The target is a bacterial protein with an HxlR-type helix-turn-helix domain, a fold generally associated with DNA binding. The site was a mostly helical surface with a neighbouring loop and strands, rich in charged side chains. The binder was an antibody Fv.

Target sequence: MTKKISNSEKLFHCPVEATLSQIGGKYKMIILCHLIHDGTLRYNELQKYIPQATAKMLTQQLKELEHDGIIHRKVYPVVPPKTEYSLTERGKTLTDIIHSMRDWGRKYMAGSFEE

Starting Fv: VH: EVQLVESGGGLVQPGGSLRLSCAASGFTLSSYLMHWVRQAPGKGLEWVAAIYSGDGETYYADSVKGRFTISADTSKNTAYLQMNSLRAEDTAVYYCSRSRNGSRLDVWGQGTLVTVSS VL: DIQMTQSPSSLSASVGDRVTITCRASQDIIAFLAWYQQKPGKAPKLLIYSADYLQSGVPSRFSGSRSGTDFTLTISSLQPEDFATYYCQQYYSYPYTFGQGTKVEIK

Structure prediction before any mutation:
Amino acid sequence: MTKKISNSEKLFHCPVEATLSQIGGKYKMIILCHLIHDGTLRYNELQKYIPQATAKMLTQQLKELEHDGIIHRKVYPVVPPKTEYSLTERGKTLTDIIHSMRDWGRKYMAGSFEE
Amino acid sequence: EVQLVESGGGLVQPGGSLRLSCAASGFTLSSYLMHWVRQAPGKGLEWVAAIYSGDGETYYADSVKGRFTISADTSKNTAYLQMNSLRAEDTAVYYCSRSRNGSRLDVWGQGTLVTVSS
Amino acid sequence: DIQMTQSPSSLSASVGDRVTITCRASQDIIAFLAWYQQKPGKAPKLLIYSADYLQSGVPSRFSGSRSGTDFTLTISSLQPEDFATYYCQQYYSYPYTFGQGTKVEIK
Repeated sequence: MTKKISNSEKLFHCPVEATLSQIGGKYKMIILCHLIHDGTLRYNELQKYIPQATAKMLTQQLKELEHDGIIHRKVYPVVPPKTEYSLTERGKTLTDIIHSMRDWGRKYMAGSFEE
Repeated sequence: EVQLVESGGGLVQPGGSLRLSCAASGFTLSSYLMHWVRQAPGKGLEWVAAIYSGDGETYYADSVKGRFTISADTSKNTAYLQMNSLRAEDTAVYYCSRSRNGSRLDVWGQGTLVTVSS
Repeated sequence: DIQMTQSPSSLSASVGDRVTITCRASQDIIAFLAWYQQKPGKAPKLLIYSADYLQSGVPSRFSGSRSGTDFTLTISSLQPEDFATYYCQQYYSYPYTFGQGTKVEIK
């Protein structure tokens, strides 16, 4: 079991709950799907891929993924500013989960998605 | 249209030097890795080197470390491979290709032939 | 370095045949594997990435699959334009490495 302690020494009830504490969220798995398949992306590219996300929500979800060590954020001091996001080694290990979600969607939600 | 065009190949003696160029068009280098991949006559593909244009970070195959230097000039949208201390086993067609970091080689140039022979 | 072992080295097949090419990684690479097609005198062309994603513009007769560190490229019904050499390539970590190639020839 991976143990993540907040202000209490409370353990999660099961491994699925523990996993969701790091990847649960409306856009987190969608962000990871793009990073796994498209590689390192800039913030504005993620906005284009996920136009339904408000800038506030996208930024918050990216911060949480970074805090949990799943993605790496790099800021370039150029004009205009450029921020890039990439998978950490830990983030890469989520690929099989992403592929399982994709396979379920392909089987049970055919016709509900684009390429 | 996204294109990569290699140039600078030719005949060179062992121990010599050569500089290859890879001119990119239809995209800017700023968010891409530029790669060199070579193929000796009748042989398979061998990855040689990469550079990330965003921060200048470089990566090399062990077979070329210390002899080859990859670089990029974003103002010219061009990547380079400086090849020094060339050996007969460096004889190959040299391809450039691009990727995002952590992703596949999606666009390839036509290749440029380097022949290292006395 | 991650070694990619590809098999067979060559095969002969007829138009319409189902062709299967395998590639084994020397260590876990998750699904960070691509397949390329190369015709004589031409640059490689990307076919499959992320083990089983079909590149845009590639015919659906090409498919990829993964079981652990074993990866498979399948051509469901071989066409005349598919006679080429095929390479797998890991992009999990540097240095990137290729399999030695599989030449698919007309029987």

All the structures and binding outcomes here are computational predictions, not measurements. Numbering runs sequentially along each chain, without an antibody scheme. Binder residues carry VH or VL, and unprefixed residues are the target's. Each round mutated the parent, meaning the best design so far.

The first round made VL S50R in CDR-L2, where the serine hydrogen-bonded to H99. The mutation was expected to weaken the complex greatly, and the variant could not be placed reliably. Arginine may have been too long for this spot.

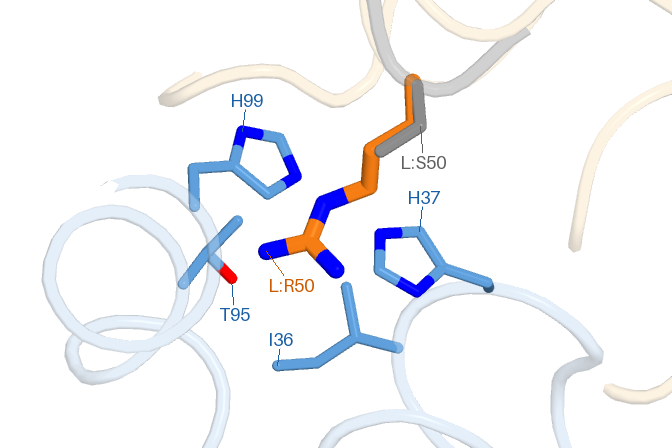
VL S50R laid onto the parent's pose near H37 and H99, with the old side chain gray, the new one orange and target residues blue. The close-ups each come from a single predicted structure, whose polar contacts are dashed; the description keeps to bonds found in a majority of the models.

Next came VH S31Y/Y52V. The CDR-H1 serine grazed R42, K82 and E84, while the CDR-H2 tyrosine lay against E84 and hydrogen-bonded to it. In the model, this variant appeared to bind far less tightly and had no dependable pose. Valine cannot make that hydrogen bond, though the added bulk at VH 31 could also have been responsible.

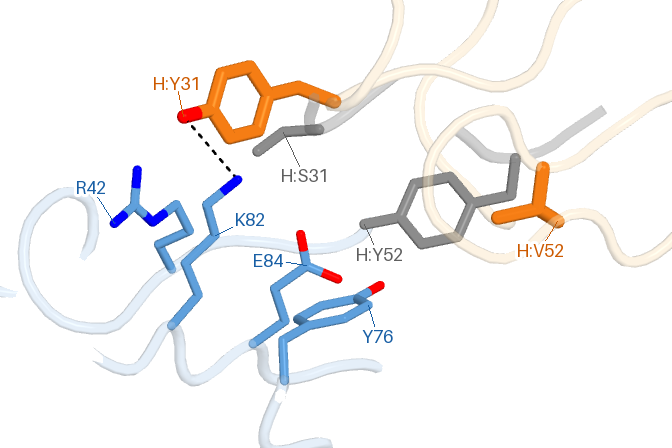
VH S31Y/Y52V with R42, Y76, K82 and E84.

VH S30L/S103D replaced a serine whose backbone bonded to K82 and a CDR-H3 serine that brushed H37, D38 and G39. Expected binding was much weaker than the parent's, and the pose was uncertain. An aspartate beside D38 might be repelled, but the two mutations were not separated.

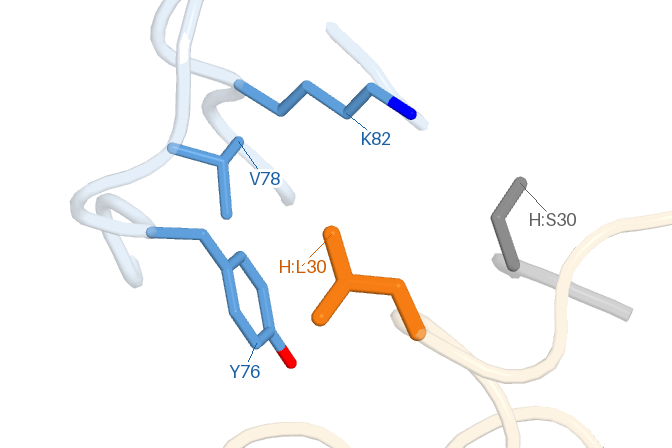
VH S30L beside Y76, V78 and K82.

VL S50T/D52N altered the hydrogen bond to H99 and a salt bridge with R102. The predicted effect was neither stronger nor weaker binding. The threonine rested against H37, the asparagine hydrogen-bonded to R102, and VH Y52 lost its packing with E84. A neutral polar partner seemed enough for R102 in this pair.

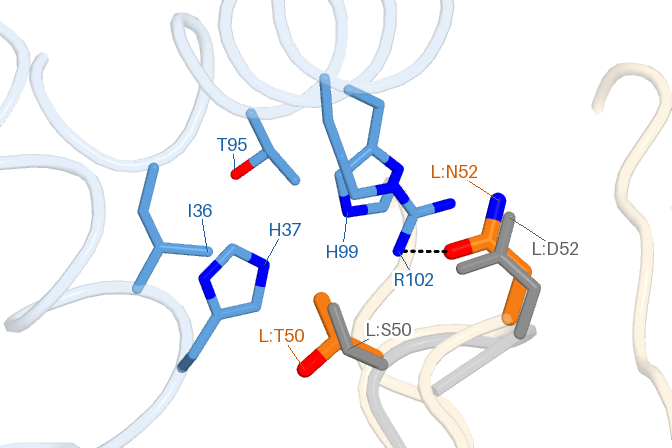
VL S50T/D52N with H37, H99 and R102.

VH S103F changed only the serine that skimmed H37, D38 and G39. Relative to the parent, predicted binding deteriorated sharply, leaving no trustworthy pose. There was probably too little room for a ring.

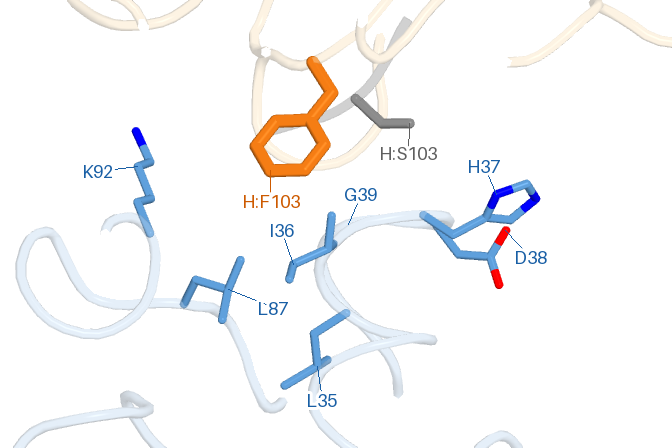
VH S103F next to H37, D38 and G39.

VH S103K/VL Y92S changed that serine again, along with a CDR-L3 tyrosine that hydrogen-bonded to E89 and held K92 by packing and a backbone bond. The pair was expected to weaken the complex severely, and no clear pose emerged. Crowding by the lysine and loss of the tyrosine were both plausible causes.

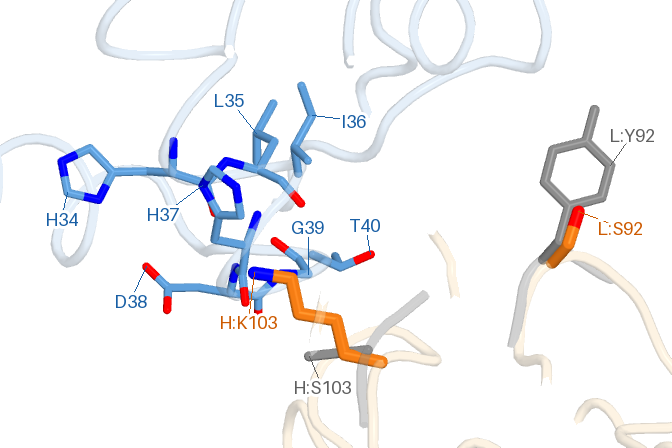
VH S103K/VL Y92S laid onto the parent's pose, with target residues H34 to T40.

VH R100Y/VL Y53F followed. The CDR-H3 arginine leaned on D38, bonded to the T40 backbone and formed a salt bridge with E45, while the CDR-L2 tyrosine covered H37, H99 and R102. The modelled binder appeared to hold much less tightly and could not be positioned with confidence. Losing a positive charge among acids looked costlier than losing a hydroxyl, though neither was tested alone.

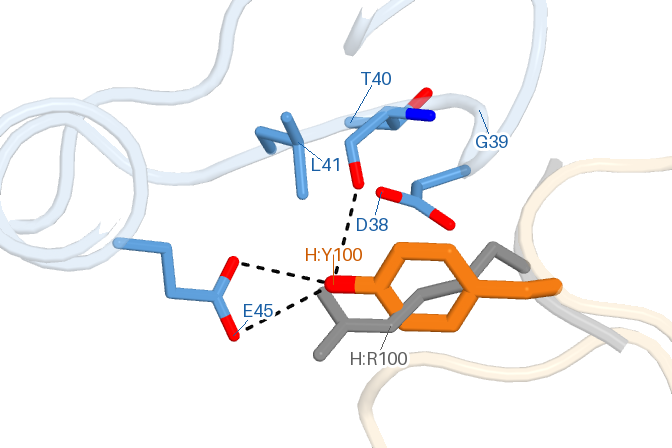
VH R100Y with D38, T40 and E45.

VH N101E changed a CDR-H3 residue joined to T40 by a backbone-to-backbone hydrogen bond. Expected binding was stronger, and the variant became the parent. That bond survived, while VH R100 lost its packing with D38 and VL S50 its bond to H99. These contacts did not explain the gain.

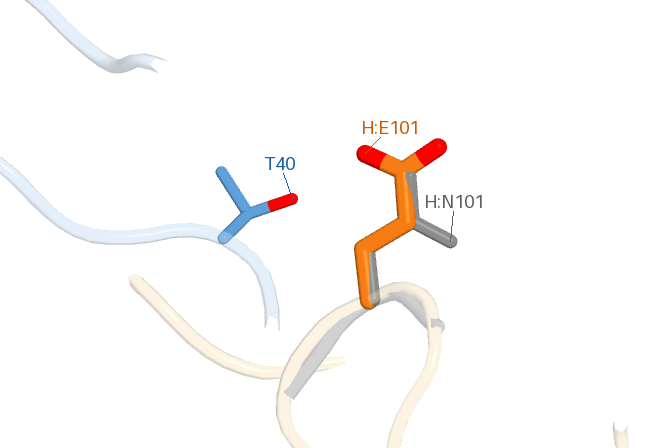
VH N101E beside T40.

VH G54D/R100N replaced a CDR-H2 glycine that just reached Y76 and K82, and the arginine paired with E45. The predicted effect was far weaker binding, with an unreliable pose. Losing the salt bridge may have mattered, as may the new aspartate.

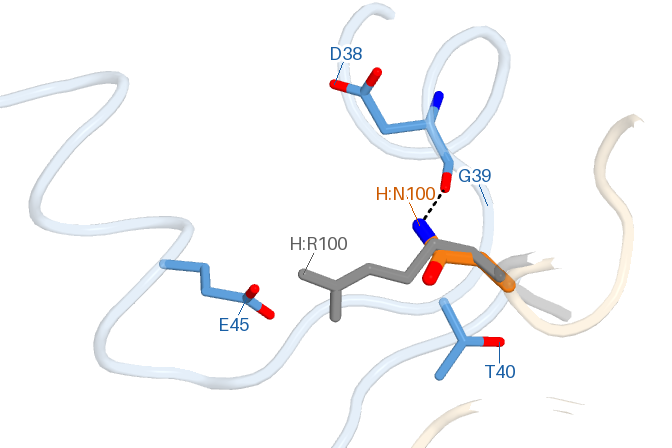
VH R100N with D38, T40 and E45.

VH G54I/VL Y53W changed the same glycine and the tyrosine then lying against H37 and R102. Predicted binding improved, and both mutations were kept. The isoleucine nestled against Y76 and K82, and the tryptophan retained the tyrosine's partners. VH D55 also gained packing with Y76, and VH R100 with L41. Larger nonpolar side chains probably buried more surface, although the credit could not be divided.

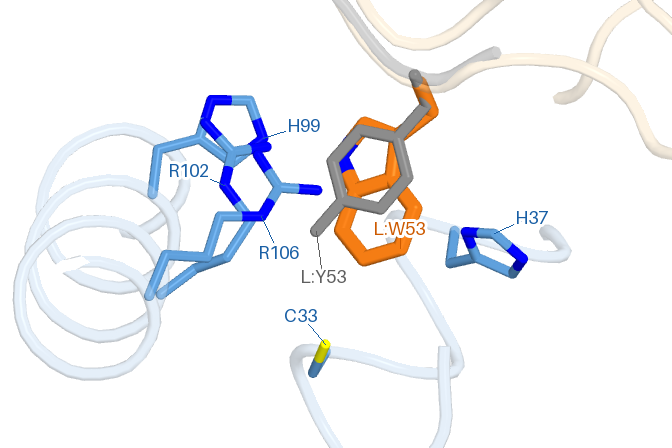
VL Y53W with H37, H99 and R102.

VH D55S/VL Y49F came next. The CDR-H2 aspartate formed a salt bridge with K74 and touched Y76, and the framework tyrosine met H37 with both its ring and a hydrogen bond. The pair was expected to strengthen the complex greatly and became the new parent. Both residues kept their packing but gave up their polar bonds. In CDR-H3, VH R100 regained D38, VH E101 settled against T40, and VH S103 bonded to the D38 backbone. Shedding polar groups that are costly to bury may have let the Fv seat better.

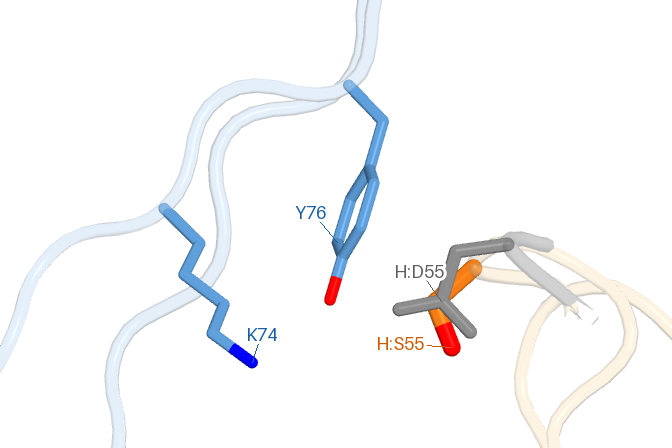
VH D55S with K74 and Y76.

VH R100N/VL F32I replaced the arginine contacting D38, L41 and E45, and a CDR-L1 ring resting on K92. The variant appeared to bind less tightly in the model. The asparagine bonded to the D38 backbone but made no salt bridge. The isoleucine still met K92, though VL Y92 no longer packed there. Either loss could have accounted for the decline.

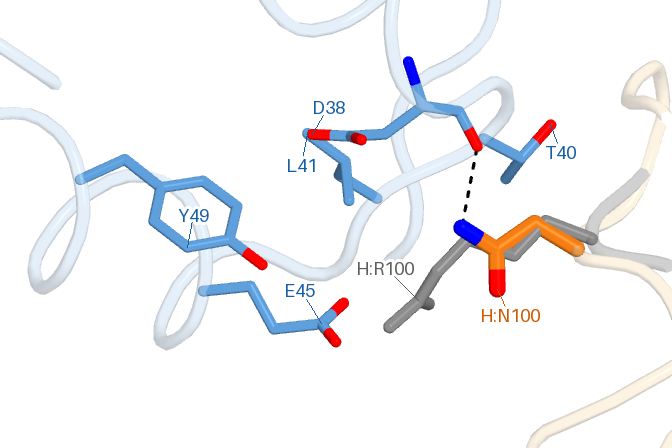
VH R100N with D38, L41 and E45.

VH S30F enlarged a serine that by now only grazed K82. Expected binding was about on par with the parent's, which stayed in place. The ring lay against K82, but this probably peripheral contact added little.

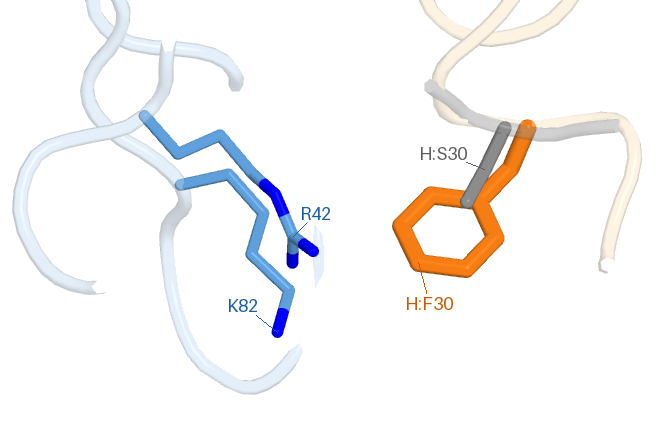
VH S30F near R42 and K82.

VH S30T/S31N changed serines in faint contact with K82 and R42, respectively. The predicted effect was essentially no change in binding. Both replacements brushed K82 and the asparagine also skimmed R42, suggesting a loose, tolerant edge.

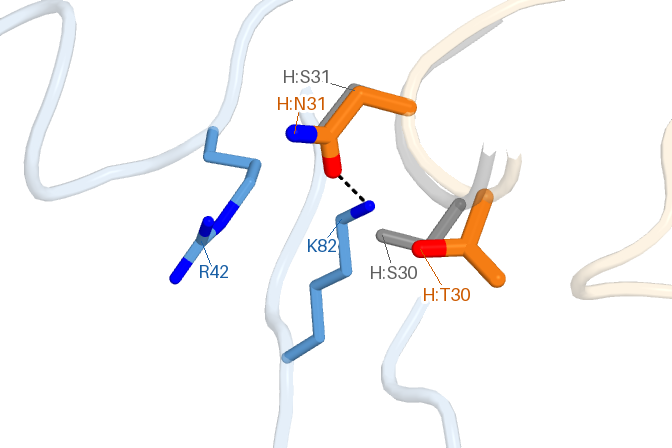
VH S30T/S31N near R42 and K82.

VH Y52H/VL S50N altered the hydrogen-bond partners of E84 and H99. Relative to the parent, predicted binding deteriorated. The histidine kept the E84 bond but packed against Y76 instead, and the asparagine left H99 to touch I36 and bond to its backbone. VL I30 and VL Y92 gained contacts with T95 and K92, while VH R100 lost its D38 packing and VH E101 a bond to T40. The Fv may have shifted at CDR-H3's expense.

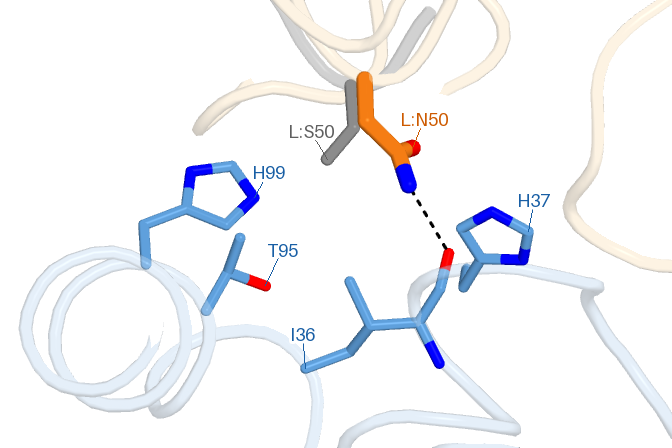
VL S50N with I36, H37 and H99.

VH S103P replaced the serine now bonded to the D38 backbone. It was expected to weaken the complex. Proline, which cannot donate a hydrogen bond, sat against D38 and G39. VH R100 gained a bond to the T40 backbone but left L41, and VH E101 lost its packing with T40. Together with the earlier variants, this suggested a need for something small, flexible and able to donate that bond.

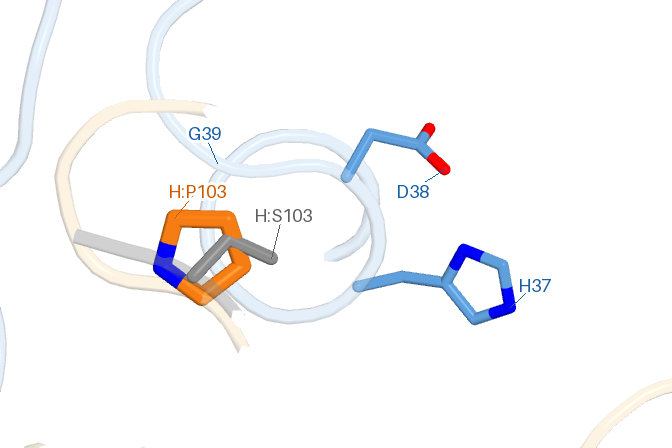
VH S103P with H37, D38 and G39.

VH S30N returned to the serine at the fringe of K82. The modelled binder appeared to hold about as tightly, and the parent was retained. Asparagine made similarly slight contact, as would suit an exposed position.

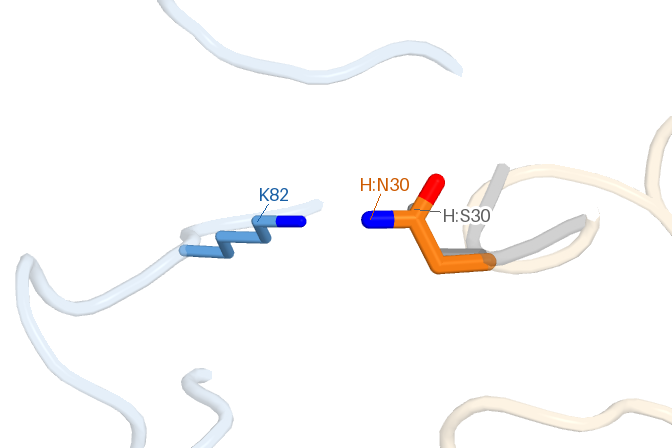
VH S30N beside K82.

The best design overall combined VH G54I/D55S/N101E with VL Y49F/Y53W. It was predicted to bind far better than the starting Fv, with a confidently modelled interface.

Final Fv: VH: EVQLVESGGGLVQPGGSLRLSCAASGFTLSSYLMHWVRQAPGKGLEWVAAIYSISGETYYADSVKGRFTISADTSKNTAYLQMNSLRAEDTAVYYCSRSREGSRLDVWGQGTLVTVSS VL: DIQMTQSPSSLSASVGDRVTITCRASQDIIAFLAWYQQKPGKAPKLLIFSADWLQSGVPSRFSGSRSGTDFTLTISSLQPEDFATYYCQQYYSYPYTFGQGTKVEIK

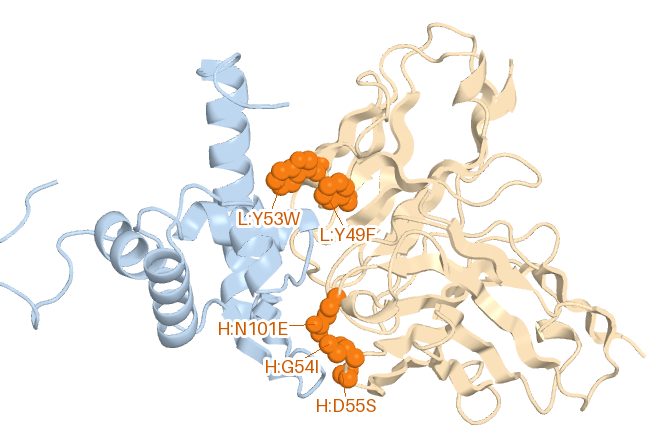
The final complex, with the target pale blue, the binder pale orange and the side chains that differ from the start as orange spheres.

For this target, the predictions favor a CDR-H3 fitted closely along H37 to T40. That means arginine at VH 100 to reach E45, serine at VH 103 for the D38 backbone, and VH R104 bonded to the H37 backbone. Glutamate at VH 101 was preferred to asparagine and ended up bonded to T40, despite lying near the like-charged E84. By the strands, they favor tyrosine at VH 52 for E84, a nonpolar side chain at VH 54 against Y76 and K82, and a small neutral one at VH 55.

On the helices, they favor aromatic rings at VL 49 and VL 53 around H37, a small hydroxyl-bearing residue at VL 50, and a polar partner for R102 at VL 52. VL I30, VL F32 and VL Y92 cradled K92, and VL R66 paired with D96. The predictions argue against bulk or proline at VH 103 and arginine at VL 50, and every variant lacking VH R100 or VH Y52 fared worse, though always alongside another mutation. The K74 salt bridge looked dispensable, and VH 30 offered little to gain.